Mutating a minibinder against deoxyuridine 5'-triphosphate nucleotidohydrolase

Target sequence: TWQHRAAPTTQKAVSPQKRCKSDAVDGHEDLKVLKFAKLTENATTPSRGSNRAAGFDLYSAYDCSIGPMDKALVKTDIQIAVPHGYYGRVGERDSSLGSPGVVDEDYRGNLGVVLFNFNKEPFEVKKGDRIAQLICERIYYPELQELQTLDETERGAGGFGSTGTN

Starting binder: DRRVIFVFFSNDPEEIERVMGYLAIARELLEASLDEEEADRLFFRMARELRRALRSRSPREAIISFFERALGPEAAAELEAHFEEFERAR

Predicted starting complex, target first:
């Protein structure tokens, strides 16, 4: 570990390169923190799957068995605070497909997912198993402006336009 | 993939319970209408398509739409009638 230089204490600097670039840590970097709290002792801390992972792994707080072709709500027992300017998506591990809803920045409920077992045999979920991932995506909150018409683009209405068309 | 196909999140516990009911009803109707293998296959296909449909549709609408596409408008109407009965019983 690099306790004496690359101190990972977040209120200070984290890793020398990133901390030596200090201005990246001031207000903007701190505002990009996903805050969370454990609602019970059964929760497992969310973790990034790899350096390239888009989101954080979420873990089951409880053991449960999902019968063949059956479903269950699986709770994580964590709550999160998505940073301002972002929204969260909950999806399958290793995929962003199939997320049924958005986690708004003000949602503070127990994160839970419905898992459906498409096998002919029971599917066992153990406390601490990875069951989903949370991805935070940056968005703008534009104001709506109605116009009578819009300017044309190269792509047009679905890519049929061309640069030569005026 | 064979272990977990469908992941659903909502910040409304009542919606979660409704979605679980809708899926159970849809499963039962498939089993009543088709042999076991075909019912399993269609339910699995529905779950895969549902993941994409939920980006723009409610679970209720997405499941009904699947029935209409895969089994026709009469099946979708029957499913919707069962959904309505389920909703009234709550």
């Amino acid at each position: 570990t690099w306790q004496h230089r690359a101190a990972p204490t977040t209120q200070k600097a984290v890793s020398p390169q990133k901390r030596c670039k200090s201005d990246a840590v001031d207000g903007h970097e701190d505002l990009k923190v996903l805050k969370f709290a454990k609602l019970t002792e059964n929760a497992t801390t969310p973790s990034r799957g790899s350096n390239r992972a888009a989101g954080f792994d979420l873990y089951s707080a409880y053991d449960c068995s999902i019968g063949p072709m059956d479903k269950a709500l699986v709770k994580t027992d964590i709550q999160i605070a998505v940073p301002h300017g972002y929204y969260g998506r909950v999806g399958e591990r290793d995929s962003s497909l199939g997320s049924p809803g958005v986690v708004d920045e003000d949602y503070r409920g127990n994160l839970g997912v419905v898992l459906f077992n498409f096998n002919k045999e029971p599917f066992e979920v153990k406390k601490g198993d990875r069951i989903a991932q949370l991805i935070c995506e940056r968005i703008y909150y534009p104001e709506l402006q109605e116009l009578q018409t819009l300017d044309e683009t190269e792509r047009g209405a679905g890519g049929f336009g061309s640069t030569g068309t005026n | 993939d064979r272990r977990v196909i469908f992941v659903f999140f909502s910040n409304d516990p009542e919606e979660i319970e409704r979605v679980m009911g809708y899926l159970a009803i849809a499963r039962e109707l498939l089993e009543a209408s088709l042999d076991e293998e075909e019912a399993d296959r269609l339910f699995f296909r529905m779950a895969r398509e549902l993941r994409r449909a939920l980006r723009s549709r409610s679970p209720r609408e997405a499941i009904i739409s699947f029935f209409e596409r895969a089994l026709g408008p009469e099946a979708a109407a029957e499913l919707e009638a069962h959904f309505e009965e389920f909703e009234r019983a709550r």

All structures and outcomes here are computed predictions about the binding interface, not measurements.

The first round puts isoleucine in place of Arg55 in the binder's second helix. The starting design, our baseline, cannot be placed reliably on the target, so the arginine has no known partners. The predicted consequence is preserved binding. The variant's position is just as uncertain, and the baseline stays.

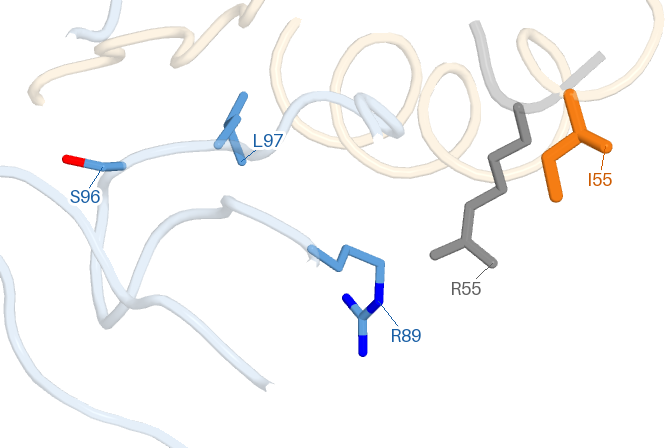
Isoleucine in place of binder Arg55 near target Arg89, Ser96 and Leu97, with the old side chain gray, the new one orange and target residues blue. Here and below, any dashes link polar atoms that lie close in one sampled model; the text goes by what most predictions agree on, which may be fewer bonds.

Lysine in place of Arg51 alters the same helix, again with no contacts to go on. This likely makes the binder neither tighter nor looser. The charge is conserved, no dependable pose emerges, and the mutation is set aside.

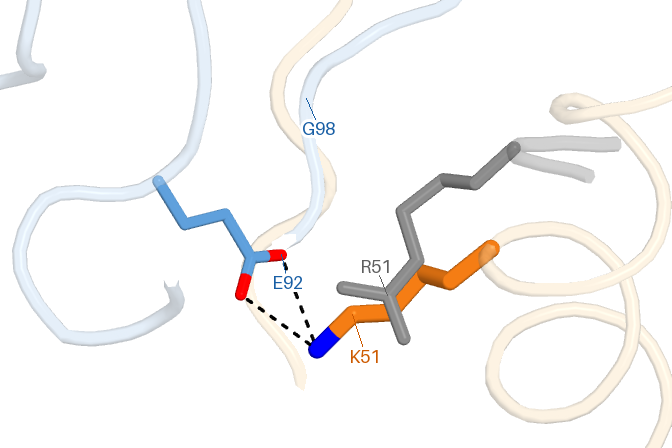
Lysine in place of binder Arg51, with target Glu92 and Gly98.

The next round pairs glutamine in place of loop residue Asn11 with methionine in place of Phe43 in the second helix, neither of which has assignable contacts. The result is predicted to bind more tightly than the baseline, and replaces it. A defined pose appears: Gln11 hydrogen-bonds to target Asp104 and touches Tyr107, while Met43 lies against target Phe116 and Phe118. Glutamine's reach or methionine's flexibility may help, but their contributions cannot be separated.

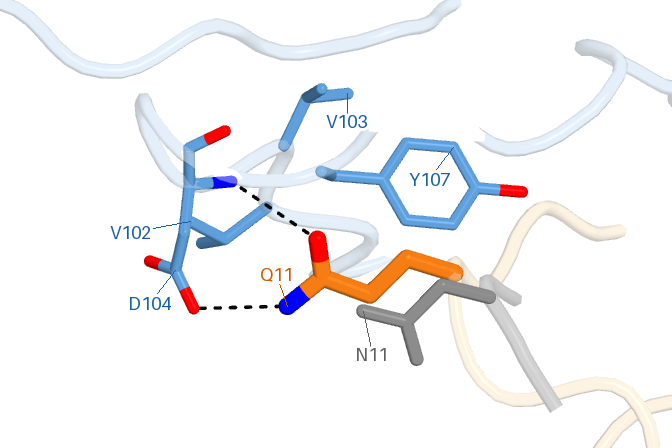
Glutamine in place of binder Asn11, with target Val102, Val103, Asp104 and Tyr107.

Tyrosine in place of Phe9 adds a hydroxyl to a binder loop residue nestled among target Val90, Gly101, Val103 and Leu111. We'd expect binding to be weaker than the baseline's. Tyr9 loses Leu111, suggesting that this greasy pocket accommodates a polar tip poorly. Phe9 stays.

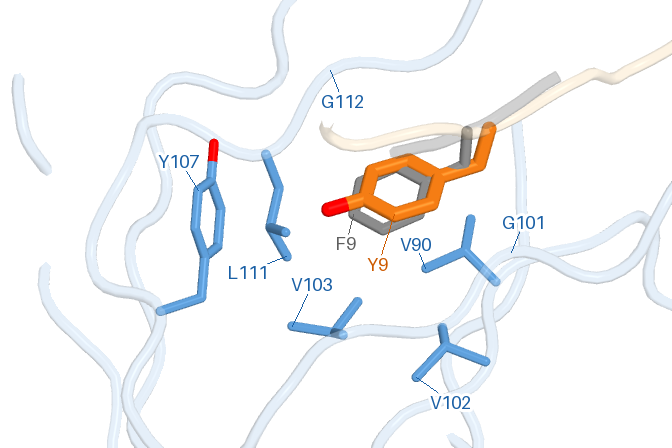
Tyrosine in place of binder Phe9, with target Val90, Gly101, Val103 and Leu111.

Glutamine in place of Met20 changes a residue of the binder's first helix that touches target Lys71, Ala72 and Val114. The variant keeps its predicted affinity. Gln20 retains Lys71 and trades the others for Phe116, apparently an even exchange, so the baseline stands.

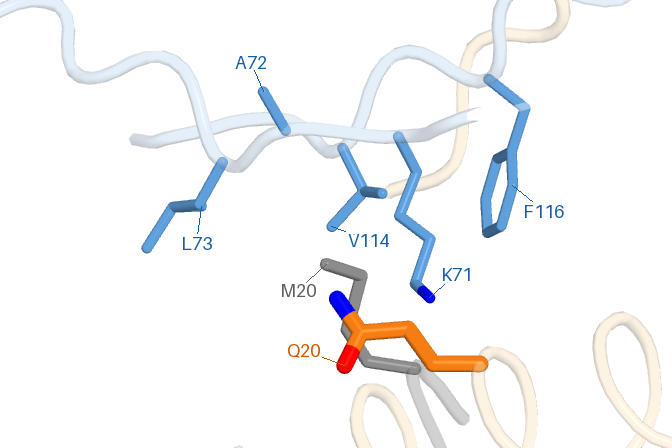
Glutamine in place of binder Met20, with target Lys71, Ala72, Val114 and Phe116.

Phenylalanine in place of Met20 brings a ring to that same spot by target Lys71, Ala72 and Val114. Predicted binding is greatly improved, making this the baseline. The binder repositions, and Phe20 spans target Met69, Asp70, Lys71, Phe116 and Phe118. A flat, nonpolar ring probably covers this aromatic patch better than a slender chain.

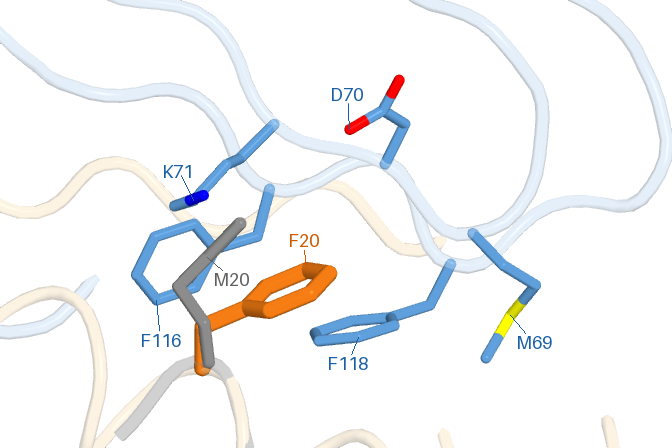
Phenylalanine in place of binder Met20, designs superposed, with target Met69, Asp70, Lys71, Phe116 and Phe118.

Lysine in place of Phe9 comes together with glutamate in place of Arg48. Binder Phe9 now touches target Val90, Gly101, Val102, Val103, Tyr107 and Leu111, while Arg48, in the second helix, has no lasting partner. The computed consequence is severely weakened binding, and both are discarded. No reliable pose remains. A charge in the nonpolar pocket is the likelier cause, though neither mutation is tested alone.

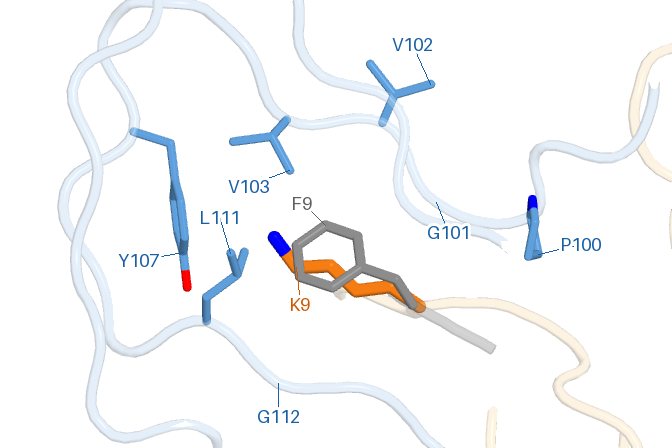
Lysine in place of binder Phe9, with target Gly101, Val103, Tyr107 and Leu111.

Tryptophan in place of Phe20 enlarges the binder ring resting on target Met69, Asp70, Lys71, Phe116 and Phe118. This likely makes a looser binder, so Phe20 stays. Trp20 holds the other contacts but misses Phe118, perhaps because the larger ring cannot settle at the same angle.

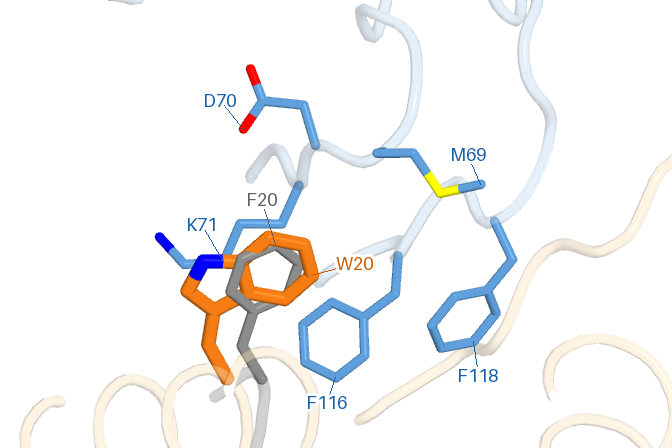
Tryptophan in place of binder Phe20, with target Met69, Lys71, Phe116 and Phe118.

Next is proline in place of Glu17, a first-helix residue that forms a salt bridge with target Lys71. The resulting binder is modelled as looser than the baseline and is dropped. Pro17 makes no persistent contact, and small gains elsewhere do not compensate. The lost charge pair is a plausible cause, and proline may also strain the helix.

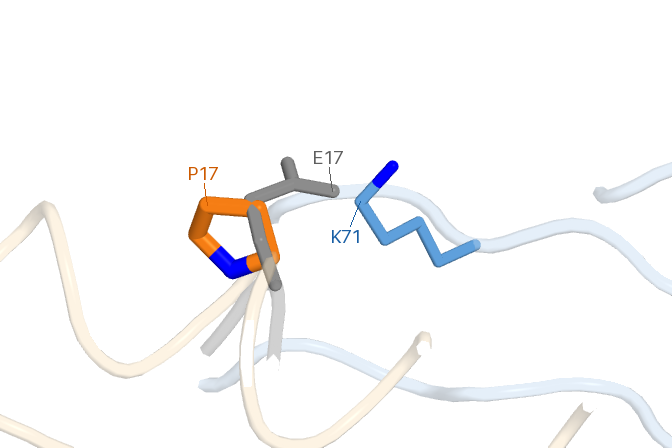
Proline in place of binder Glu17, with target Lys71.

Valine in place of Phe8 shrinks a binder strand residue that touches target Ser99 and Phe116 and pairs its backbone with Val114. We'd expect binding on par with the baseline, which is retained. Val8 gives up Ser99 but keeps the other interactions, so a ring seems unnecessary here.

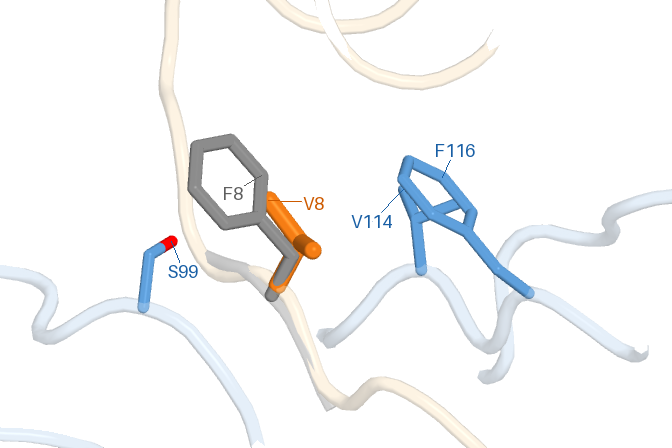
Valine in place of binder Phe8, with target Ser99, Val114 and Phe116.

Glutamate in place of Arg3 is combined with glutamine in place of Glu36. Binder Arg3, in a loop, only grazes target Leu97, Asn119 and Phe123, while Glu36, in the second helix, forms a salt bridge with target Lys120. The variant loses much of its predicted affinity and is not kept. Neither new residue holds a contact, and the binder shifts. The broken salt bridge, the charge reversal or both could be responsible.

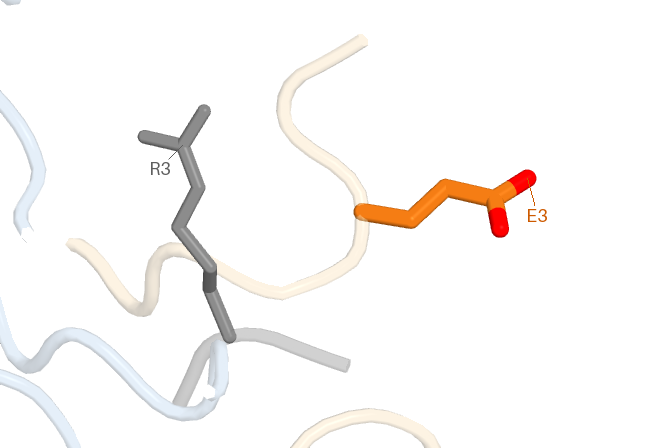
Glutamate in place of binder Arg3, designs superposed, with no target residue near enough to draw.

Arginine in place of Leu23 changes a first-helix residue lying against target Phe116 and Phe118. Predicted binding is sharply worsened, so Leu23 stays. The binder no longer has a dependable pose, probably because a long, charged side chain disrupts this nonpolar contact.

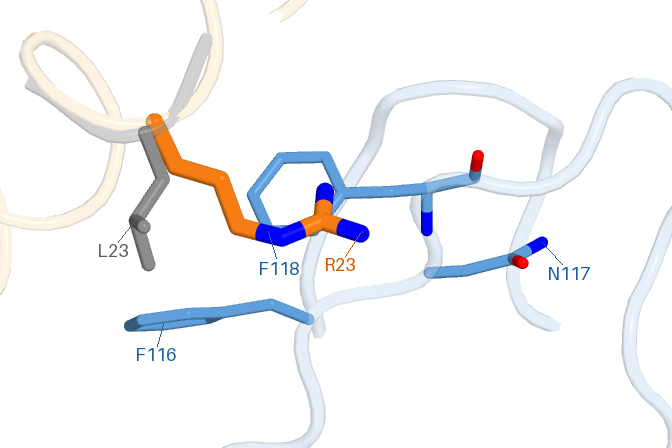
Arginine in place of binder Leu23, designs superposed, with target Phe116, Asn117 and Phe118.

Lysine in place of Phe20 returns to the binder ring covering target Met69, Asp70, Lys71, Phe116 and Phe118. The predicted consequence is much weaker binding, and the baseline holds. The pose moves and Lys20 keeps only Lys71 and Phe116, although binder Asp40 gains a salt bridge to target Lys120. Lost coverage and a positive charge beside target Lys71 may both count against it.

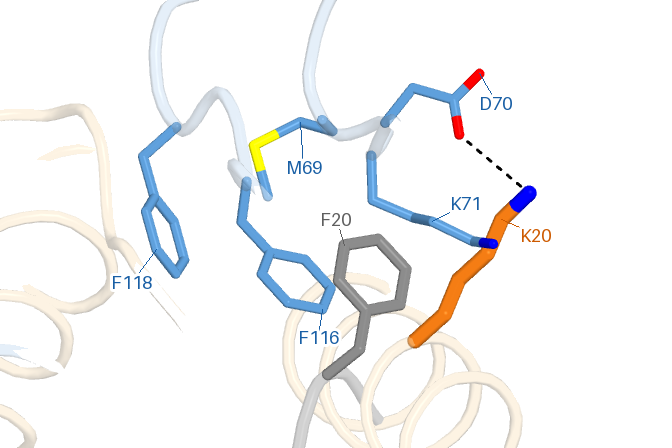
Lysine in place of binder Phe20, with target Met69, Lys71, Phe116 and Phe118.

Leucine in place of Phe20 offers the same target patch a nonpolar side chain without a ring. This likely makes the binder far looser, and it is rejected. Leu20 reaches only target Lys71, the binder shifts, and its Glu17 salt bridge breaks. Hydrophobicity alone appears insufficient without phenylalanine's size and flat shape.

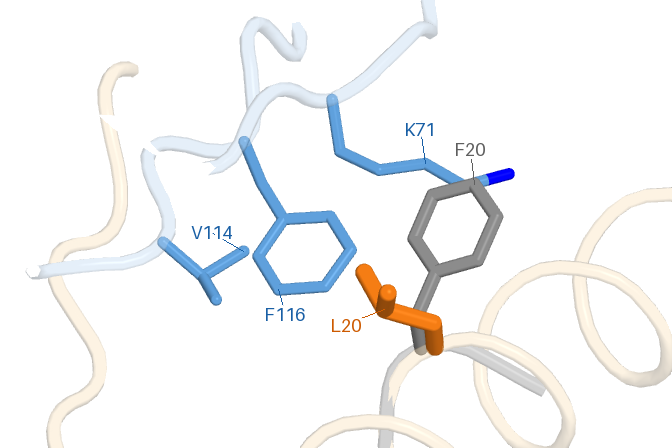
Leucine in place of binder Phe20, designs superposed, with target Lys71, Val114 and Phe116.

Threonine in place of Phe8 revisits the binder strand where it meets target Ser99, Val114 and Phe116. The result is predicted to bind far more loosely than the baseline, so Phe8 stays. Thr8 makes the same contacts as the tolerated valine, so contacts do not explain the difference. As the two are similar in shape, burying threonine's hydroxyl may be the cost.

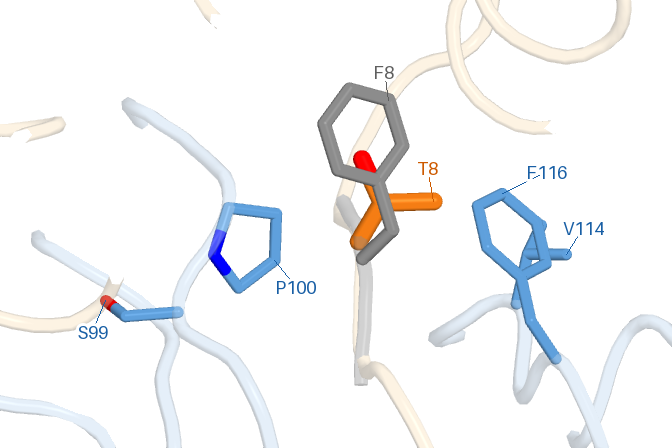
Threonine in place of binder Phe8, with target Ser99, Val114 and Phe116.

Leucine in place of Val4 lengthens a binder loop residue that touches target Phe118 and hydrogen-bonds through its backbone to Phe118 and Asn119. We'd expect stronger binding, and this becomes the baseline. Leu4 keeps both interactions with Phe118, while binder Asp1 takes over bonding to Asn119 and binder Arg27 gains a hydrogen bond to the Phe118 backbone. Leucine has no new partner, so the benefit may come from these nearby adjustments.

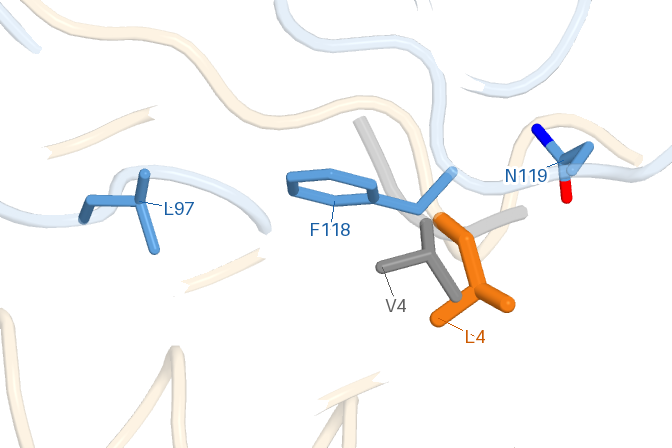
Leucine in place of binder Val4, with target Leu97, Phe118 and Asn119.

The best design overall carries Leu4, Gln11, Phe20 and Met43. Its interface is confidently modelled, and it is predicted to bind far better than the start.

Final binder: DRRLIFVFFSQDPEEIERVFGYLAIARELLEASLDEEEADRLMFRMARELRRALRSRSPREAIISFFERALGPEAAAELEAHFEEFERAR

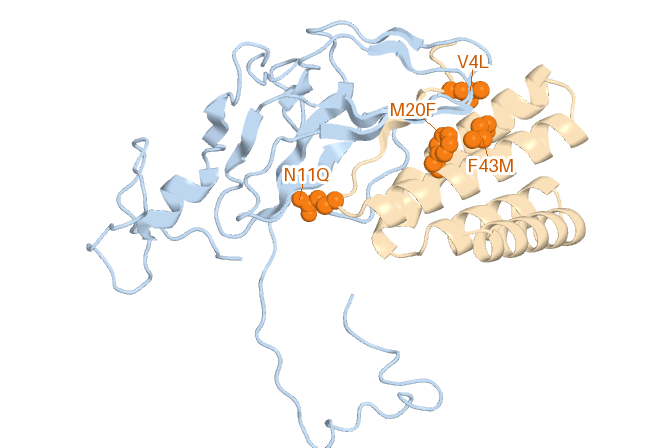
The final complex, with the target pale blue, the binder pale orange and side chains that differ from the start as orange spheres.

For this target, the predictions favor backbone pairing surrounded by well-fitted nonpolar side chains. Binder residues 4, 6 and 8 pair with target Phe118, Phe116 and Val114, and residue 7 with target Ser95 and Leu97. Leucine is preferred to valine at binder position 4, while position 8 accepts phenylalanine or valine. Phenylalanine does best of those tried at position 9, in the pocket by target Val90 and Leu111, and at position 20, which joins Leu23 over target Phe116 and Phe118. Binder Met43 on target Phe118 and Gln11 on target Tyr107 are supported only as a pair. Charge suits the rim, where binder Glu17 meets target Lys71.

The predictions argue against hydroxyls at binder positions 8 and 9, positive charges at 20 and 23, proline at 17, and either a larger ring or a ringless side chain at 20.